# Fitting a nanobody to a tRNA deaminase

The surface this nanobody covers on tRNA(adenine(34)) deaminase is mostly helical, with hydrophobic side chains lying among lysines, acidic residues and asparagines.

Target sequence: MNTNHTRFMNEAIKEAKIGLNEGGIPIGSVIVYKDQIIGRGHNQRVQNGNPLLHGEMDALQNAGRLDSSIYRESTIYSTLSPCIMCSGTIVHYKIPILVVGENETVKDTTMCEDFLIDNKIEIINMDVDECKSMMSTFIHNNKELWFEDISI

Starting nanobody: QVQLVESGGGLVQAGGSLRLSCAASGFTVSSYAMWWYRQAPGKEREWVAAIYPKTDNSWYADSVKGRFTISRDNAKNTVYLQMNSLKPEDTAVYYCNVIGPDSGGDIEEYWGQGTQVTVSA

Structure prediction before any mutation:
Amino acid sequence: MNTNHTRFMNEAIKEAKIGLNEGGIPIGSVIVYKDQIIGRGHNQRVQNGNPLLHGEMDALQNAGRLDSSIYRESTIYSTLSPCIMCSGTIVHYKIPILVVGENETVKDTTMCEDFLIDNKIEIINMDVDECKSMMSTFIHNNKELWFEDISI
Amino acid sequence: QVQLVESGGGLVQAGGSLRLSCAASGFTVSSYAMWWYRQAPGKEREWVAAIYPKTDNSWYADSVKGRFTISRDNAKNTVYLQMNSLKPEDTAVYYCNVIGPDSGGDIEEYWGQGTQVTVSA
């Protein structure tokens, strides 16, 4: 396991923990360029009443307006495999590497993962027990909120 | 000034029990999720248990589920980890952890000093 991946996934987990403390969906993300975090965030749907602010989108917003060449040399870390919206954004900015904490608490991640792979995005699944347990506990305790977020 | 102080570790035979305490100061334990982690020699720190802010909802790593229970006592501003049916694999330094709200862009993460748990065969 690449020790830099563990370090930055732990930072994404910190963001998820902040979201959980705020009463939101505990999904966190960081964007890393040359071993520096250039953007970080967590799902803000509940906190800000904003259906677009998934963890990845929040991290990109907080990275700000950057030259596209920076994103093309970046890695994005997320505690949960991204939805189609966030996957499209990763492809749009050509972020070449996506590292996820887990892909088990959401049904059928195949479509988004195939889309990313078809667009030359490398996906690394770290299969982190803490990410899976935190998310599955949230889903179990907050089914109505979670079903709304995934449009069911 | 946020401070976390773990206690209650020690040497115990397999099958035994210990209760760890995490005494907190500088914040109210009921307002934040609280975590227990452990680190065995030569291994990465691993998550063990967590408890929700404001409620008593808790969750656990698969390796300890059914054997460990996290709880809090708001009057004592203290979080506990009750460890039953201990195994040699549970030998580690145990740490409690809290993440404070991000104010001004900095993440405030706090760890205690740790308490050693040693489980002999």
């Amino acid at each position: 396991m690449n020790t830099n991946h563990t370090r930055f996934m732990n930072e994404a987990i910190k963001e998820a923990k902040i979201g959980l403390n705020e009463g939101g969906i505990p999904i966190g993300s960081v964007i890393v360029y040359k071993d520096q975090i250039i953007g970080r965030g967590h799902n803000q749907r509940v906190q800000n009443g904003n259906p677009l602010l998934h963890g990845e989108m929040d991290a990109l917003q907080n990275a700000g307006r950057l030259d596209s060449s920076i994103y093309r040399e970046s890695t994005i870390y997320s505690t949960l495999s991204p939805c189609i919206m966030c996957s499209g954004t990763i492809v749009h900015y050509k972020i070449p590497i996506l590292v996820v904490g887990e892909n088990e608490t959401v049904k059928d991640t195949t479509m988004c993962e195939d889309f990313l792979i078809d667009n030359k995005i490398e996906i690394i699944n770290m299969d982190v027990d803490e990410c899976k347990s935190m998310m599955s506990t949230f889903i179990h305790n907050n089914k109505e909120l979670w079903f709304e977020d995934i449009s069911i | 000034q946020v401070q976390l102080v773990e206690s209650g570790g020690g040497l115990v035979q397999a099958g035994g029990s210990l209760r760890l305490s995490c005494a907190a100061s500088g914040f109210t334990v009921s307002s934040y999720a609280m975590w227990w982690y452990r680190q065995a020699p030569g291994k990465e720190r691993e998550w063990v248990a967590a408890i929700y802010p404001k409620t008593d909802n808790s969750w656990y790593a698969d390796s300890v589920k059914g054997r460990f229970t996290i709880s809090r006592d708001n009057a004592k501003n203290t979080v506990y980890l009750q460890m039953n049916s201990l195994k040699p694999e549970d030998t580690a330094v145990y740490y409690c952890n809290v993440i404070g709200p991000d104010s001004g862009g900095d993440i405030e993460e706090y760890w205690g000093q740790g308490t050693q748990v040693t489980v002999s065969a």

Every structure here is a computed model of the two proteins together, and every outcome is a prediction rather than a measurement. Residues are numbered sequentially along each chain, not by an antibody scheme. Each round mutates the nanobody, starting from the best design so far, and is judged against that design.

## Round 1

Q: What happens on changing tyrosine 32 to aspartate and tryptophan 35 to arginine, both in CDR1?

A: Predicted binding is far weaker, and the starting design stays. Tyr32 only grazes target Asn21, while Trp35 rests against target Lys17. The mutant has no reliable pose, so any explanation is tentative, but replacing a broad ring with a positive charge beside a lysine is plausibly costly.

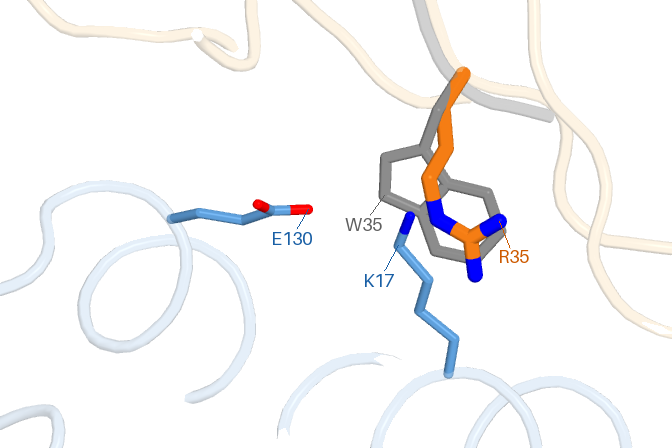
Tryptophan 35 (gray) to arginine (orange), overlaid on the earlier pose, with target Lys17 and Glu130 (blue). Each close-up shows one of several predicted models, with close polar atoms joined by dashes; the discussion ignores those that don't recur across predictions.

## Round 2

Q: How about tyrosine 32 to isoleucine, with glutamate 109 to aspartate in CDR3?

A: The pair is predicted to improve binding and is carried forward. Ile32 settles against target Asn21, which the tyrosine only brushed. The shorter Asp109 still touches target Lys14, though without glutamate's salt bridge in this model. Closer packing may explain the gain, but neither mutation is tested alone.

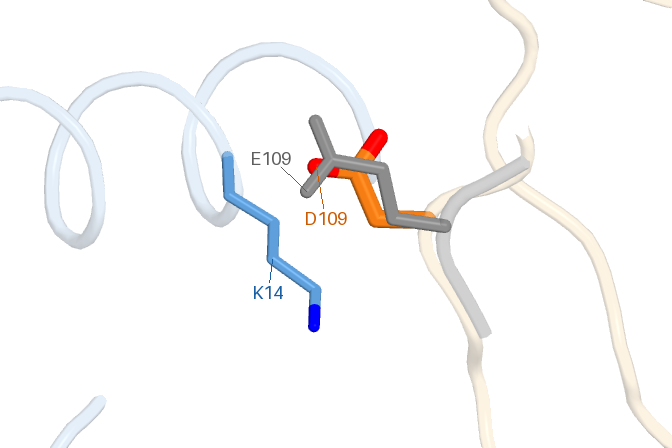
Glutamate 109 to aspartate, with target Lys14.

## Round 3

Q: What does tyrosine 52 to isoleucine do in CDR2?

A: It is predicted to impair binding, so Tyr52 stays. The ring lies against target Thr137, whereas isoleucine scarcely reaches that residue or target Leu20. Binder Trp47 also loses contact with target Asp129, although Asp109 gains a salt bridge to target Lys14. Position 52 seems to need the ring's reach.

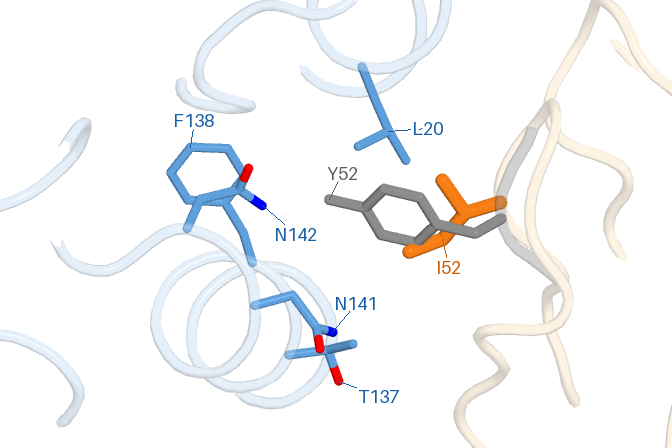
Tyrosine 52 to isoleucine, with target Leu20, Thr137, Phe138, Asn141 and Asn142.

## Round 4

Q: What follows from isoleucine 99 to valine and glycine 100 to methionine in CDR3?

A: Predicted binding is stronger, and both are kept. Val99 retains the contacts with target Lys17 and Ile18 and the backbone hydrogen bond to target Asn21, and adds target Lys14. Met100 skims target Ile18, where glycine had no lasting contact. Binder Trp35 also picks up target Leu20 and Met134, suggesting that the pair lets the interface sit more snugly.

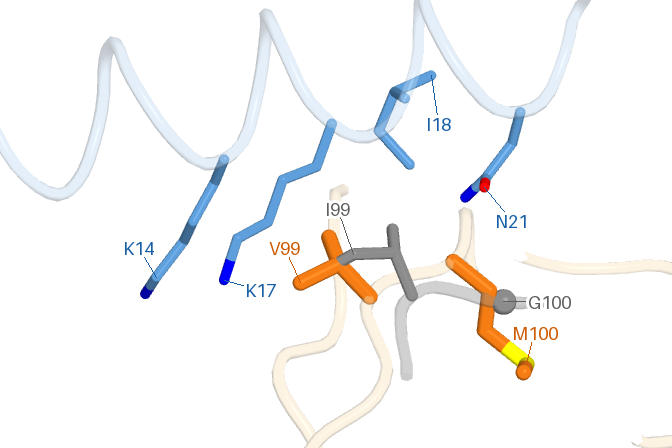
Isoleucine 99 to valine and glycine 100 to methionine, with target Lys14, Lys17, Ile18 and Asn21.

## Round 5

Q: How do isoleucine 32 to threonine and, in CDR3, isoleucine 107 to glutamate fare?

A: Together they are predicted to be harmful and are dropped. Thr32 keeps little of the contact with target Asn21. Ile107 lies against target Lys14, Glu15 and Ile18; glutamate gains a salt bridge to target Arg40 but brings its negative charge near Glu15. That repulsion, or looser packing at 32, may outweigh the bridge.

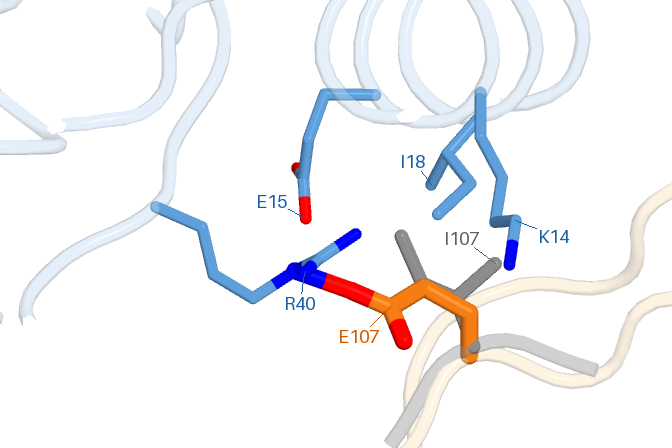
Isoleucine 107 to glutamate, with target Lys14, Glu15, Ile18 and Arg40.

## Round 6

Q: What about tyrosine 52 to leucine with isoleucine 107 to lysine?

A: Predicted binding is much weaker, so neither stays. Leu52 touches target Leu20 but gives up tyrosine's contact with target Thr137 and hydrogen bond to target Asn142. Lys107 keeps target Glu15 and Ile18 but loses Lys14, perhaps through repulsion. The loss at 52 echoes round 3, though both mutations could contribute.

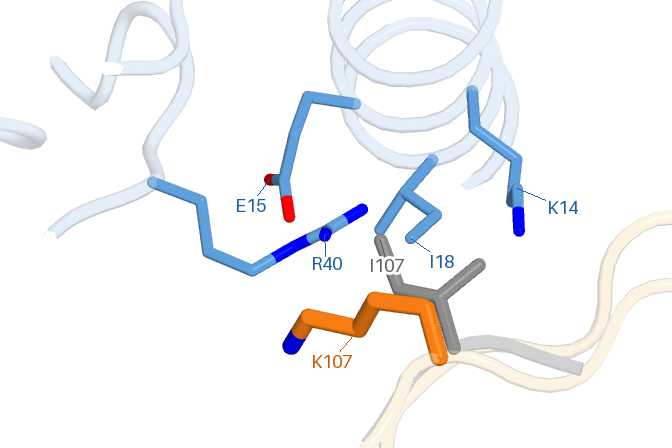
Isoleucine 107 to lysine, with target Lys14, Glu15, Ile18 and Arg40.

## Round 7

Q: What comes of alanine 33 to proline in CDR1, plus valine 99 to phenylalanine?

A: The pair is predicted to impair binding severely and is discarded. Both original residues make backbone hydrogen bonds to target Asn21, and Val99 nestles among target Lys14, Lys17 and Ile18. The mutant cannot be placed with confidence. Proline lacks a backbone hydrogen to donate, and phenylalanine may be too bulky, so either could be responsible.

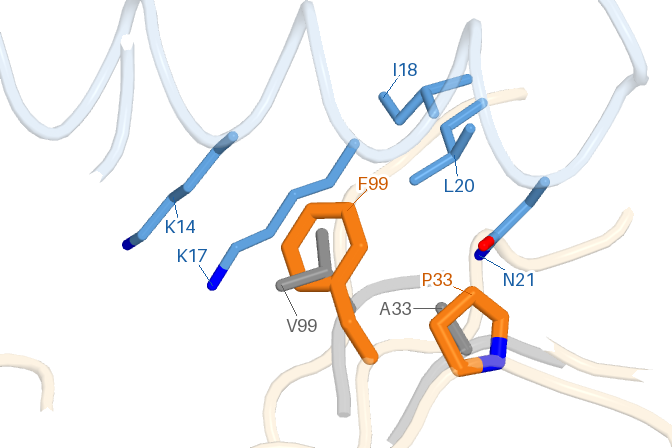
Valine 99 to phenylalanine and alanine 33 to proline, with target Lys14, Lys17, Ile18, Leu20 and Asn21.

## Round 8

Q: What is the effect of isoleucine 32 to tyrosine with proline 101 to leucine in CDR3?

A: Predicted binding is about the same, and the best design so far stands. Tyr32 now meets target Asn21 as isoleucine does, and Leu101 leans on target Ile18, which proline hardly reaches. Either both changes matter little or their effects cancel.

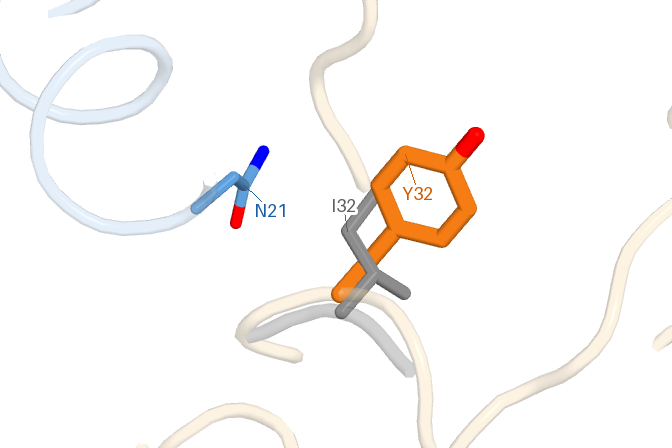
Isoleucine 32 to tyrosine, with target Asn21.

## Round 9

Q: How does the design respond to aspartate 109 to arginine?

A: This mutation is predicted to be very harmful, so Asp109 remains. In the best design so far, aspartate sits against target Lys14 and forms a salt bridge with it. With arginine, no dependable pose emerges. The likely cause is a long, positive side chain facing a positive lysine.

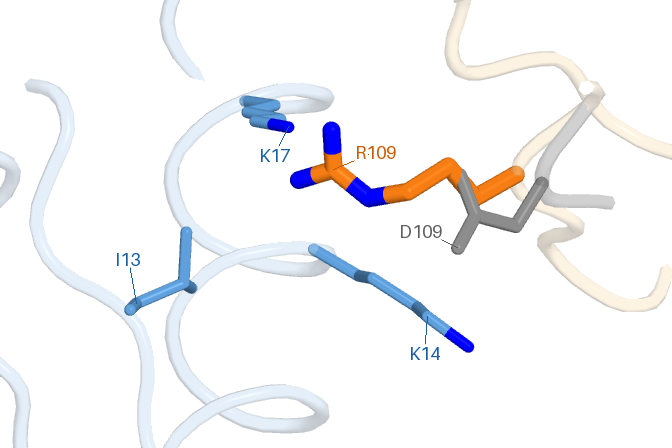
Aspartate 109 to arginine, overlaid on the earlier pose, with target Ile13, Lys14 and Lys17.

## Round 10

Q: What does isoleucine 107 to tyrosine do?

A: It is predicted to be harmless but brings no gain, so it is not adopted. Tyrosine keeps target Ile18 and trades packing against target Lys14 and Glu15 for a backbone hydrogen bond to Lys14. Binder Asp109 loses its salt bridge, while Trp47 regains target Asp129. These exchanges appear to balance.

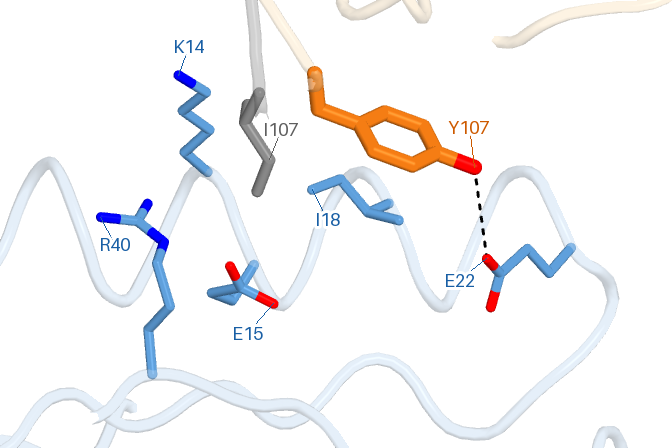
Isoleucine 107 to tyrosine, with target Lys14, Glu15, Ile18, Glu22 and Arg40.

## Round 11

Q: And proline 101 to arginine?

A: Predicted binding is stronger, and Arg101 joins the best design so far. It rests on target Ile18, which proline only grazed. Leucine made that contact in round 8 without a net gain, so packing does not fully explain the result. Attraction to nearby target Glu22 is conceivable, but no salt bridge is seen.

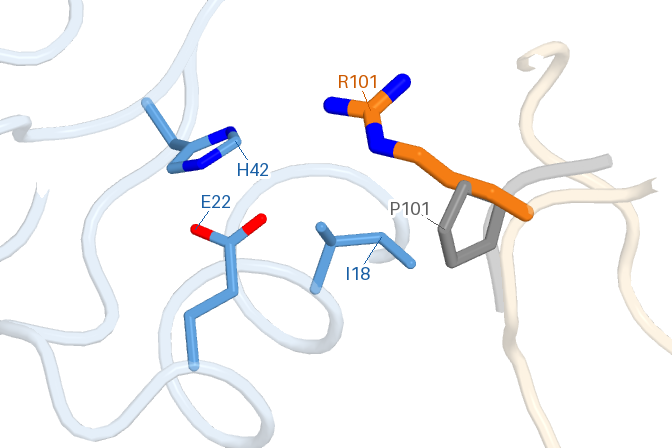
Proline 101 to arginine, with target Ile18, Glu22 and His42.

## Round 12

Q: What happens with tryptophan 35 to glutamate and, in CDR2, proline 53 to isoleucine?

A: They are predicted to impair binding greatly and are set aside. Trp35 spans target Lys17, Leu20, Glu130 and Met134. Glutamate forms a salt bridge to Lys17 but abandons both hydrophobic residues and approaches the like-charged Glu130. Ile53 loses proline's contact with target Leu20, and binder Asn97 loses its hydrogen bond to Lys17. One new bridge apparently cannot repay all this.

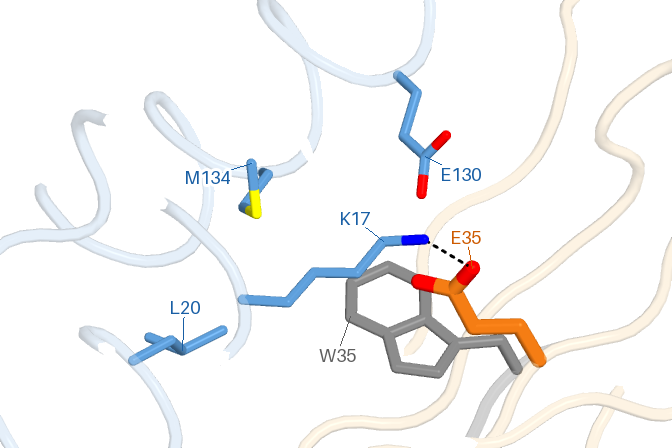
Tryptophan 35 to glutamate, with target Lys17, Leu20, Glu130 and Met134.

## Round 13

Q: How does serine 30 to glycine in CDR1 fare?

A: Predicted binding is essentially unchanged, and Ser30 stays. Neither residue makes a lasting contact with the target, which probably explains the indifference.

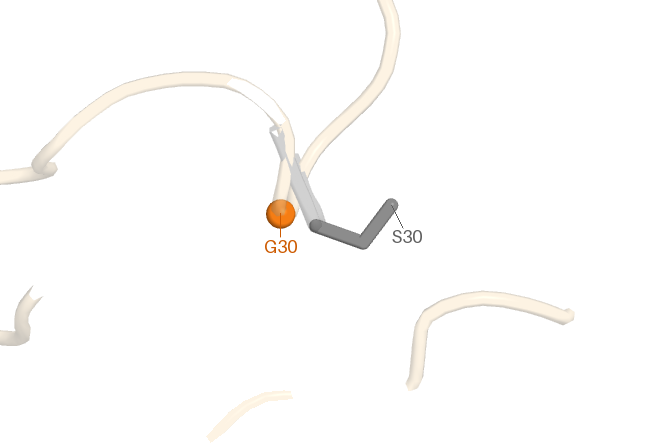
Serine 30 to glycine, with no target residue near enough to draw.

## Round 14

Q: What results from proline 53 to glycine with isoleucine 107 to tyrosine?

A: Predicted binding is weaker, and both are dropped. Gly53 loses target Leu20, while Tyr107 keeps target Ile18 but not Lys14 or Glu15. Binder Trp35 also lets go of Leu20. Tyr107 was tolerated in round 10, so suspicion falls on the flexible glycine, although that earlier test lacked Arg101.

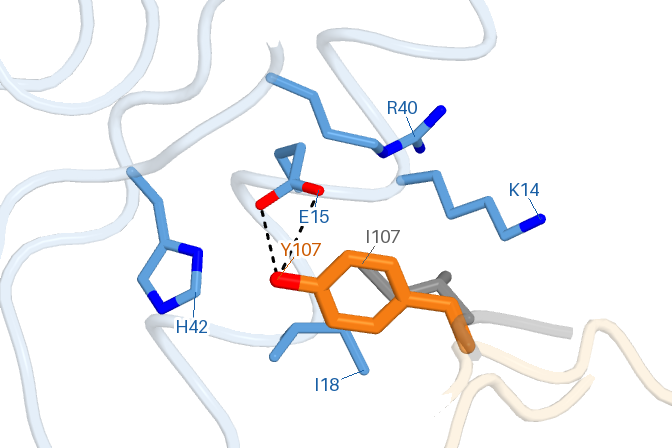
Isoleucine 107 to tyrosine, with target Lys14, Glu15, Ile18, Arg40 and His42.

## Round 15

Q: What about threonine 55 to serine in CDR2?

A: The mutation is predicted to be neutral, and Thr55 is retained. Neither side chain engages the target steadily, so removing a methyl group presumably changes little.

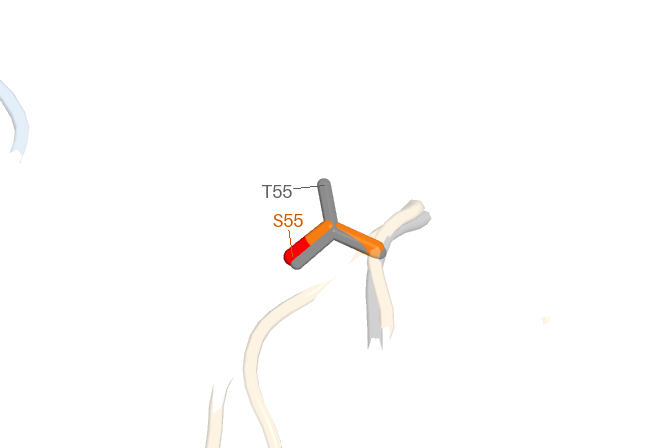
Threonine 55 to serine, with no target residue near enough to draw.

## Round 16

Q: What do asparagine 97 to tyrosine and aspartate 109 to tyrosine do in CDR3?

A: They are predicted to impair binding, and neither is kept. The rings still touch target Lys17 and Lys14, respectively, but the hydrogen bond to the first and the salt bridge to the second vanish. Binder Arg101 gains a salt bridge to target Glu15, apparently too little compensation. The lysines may prefer compact polar partners.

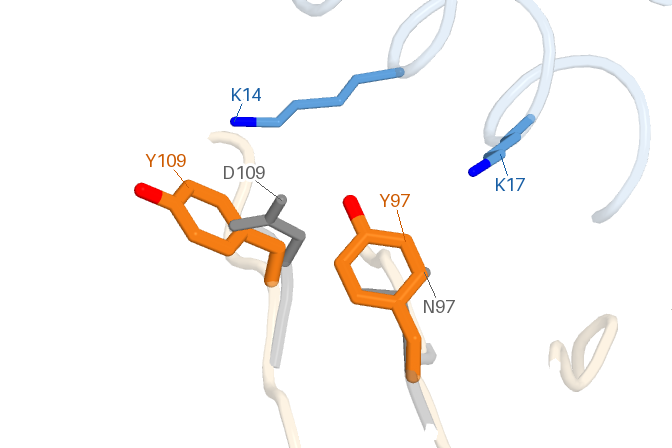
Aspartate 109 to tyrosine and asparagine 97 to tyrosine, with target Lys14 and Lys17.

## What this target wants

The best design overall: QVQLVESGGGLVQAGGSLRLSCAASGFTVSSIAMWWYRQAPGKEREWVAAIYPKTDNSWYADSVKGRFTISRDNAKNTVYLQMNSLKPEDTAVYYCNVVMRDSGGDIEDYWGQGTQVTVSA

It carries tyrosine 32 to isoleucine, isoleucine 99 to valine, glycine 100 to methionine, proline 101 to arginine and glutamate 109 to aspartate. Its predicted binding is far stronger than the starting design's, and its interface is modelled with confidence.

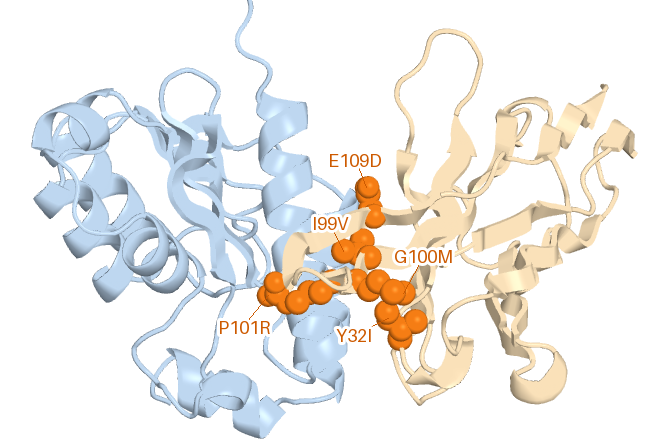
The final complex, with the target pale blue, the binder pale orange and the mutated side chains as orange spheres.

The predictions favor aromatic binder residues over the target's Leu20, Met134 and Thr137 patch: Trp35, Tyr52 and the untested Trp59, supported by Pro53. Framework Tyr37 and Trp47, also untested, meet target Glu130.

Along target Lys14 to Asn21, they favor a compact hydrophobic residue at binder position 99, backbone hydrogen bonds from 33 and 99, a hydrogen-bonding side chain at 97 and an acid at 109. Beside target Ile18, they favor arginine at 101 and an uncharged residue at 107.

They argue most directly against arginine at 109 and a smaller aliphatic residue at 52. Paired mutations also caution against charge at 35 or 107, proline at 33, glycine at 53 and bulk at 99, and against giving up broad packing for a new salt bridge.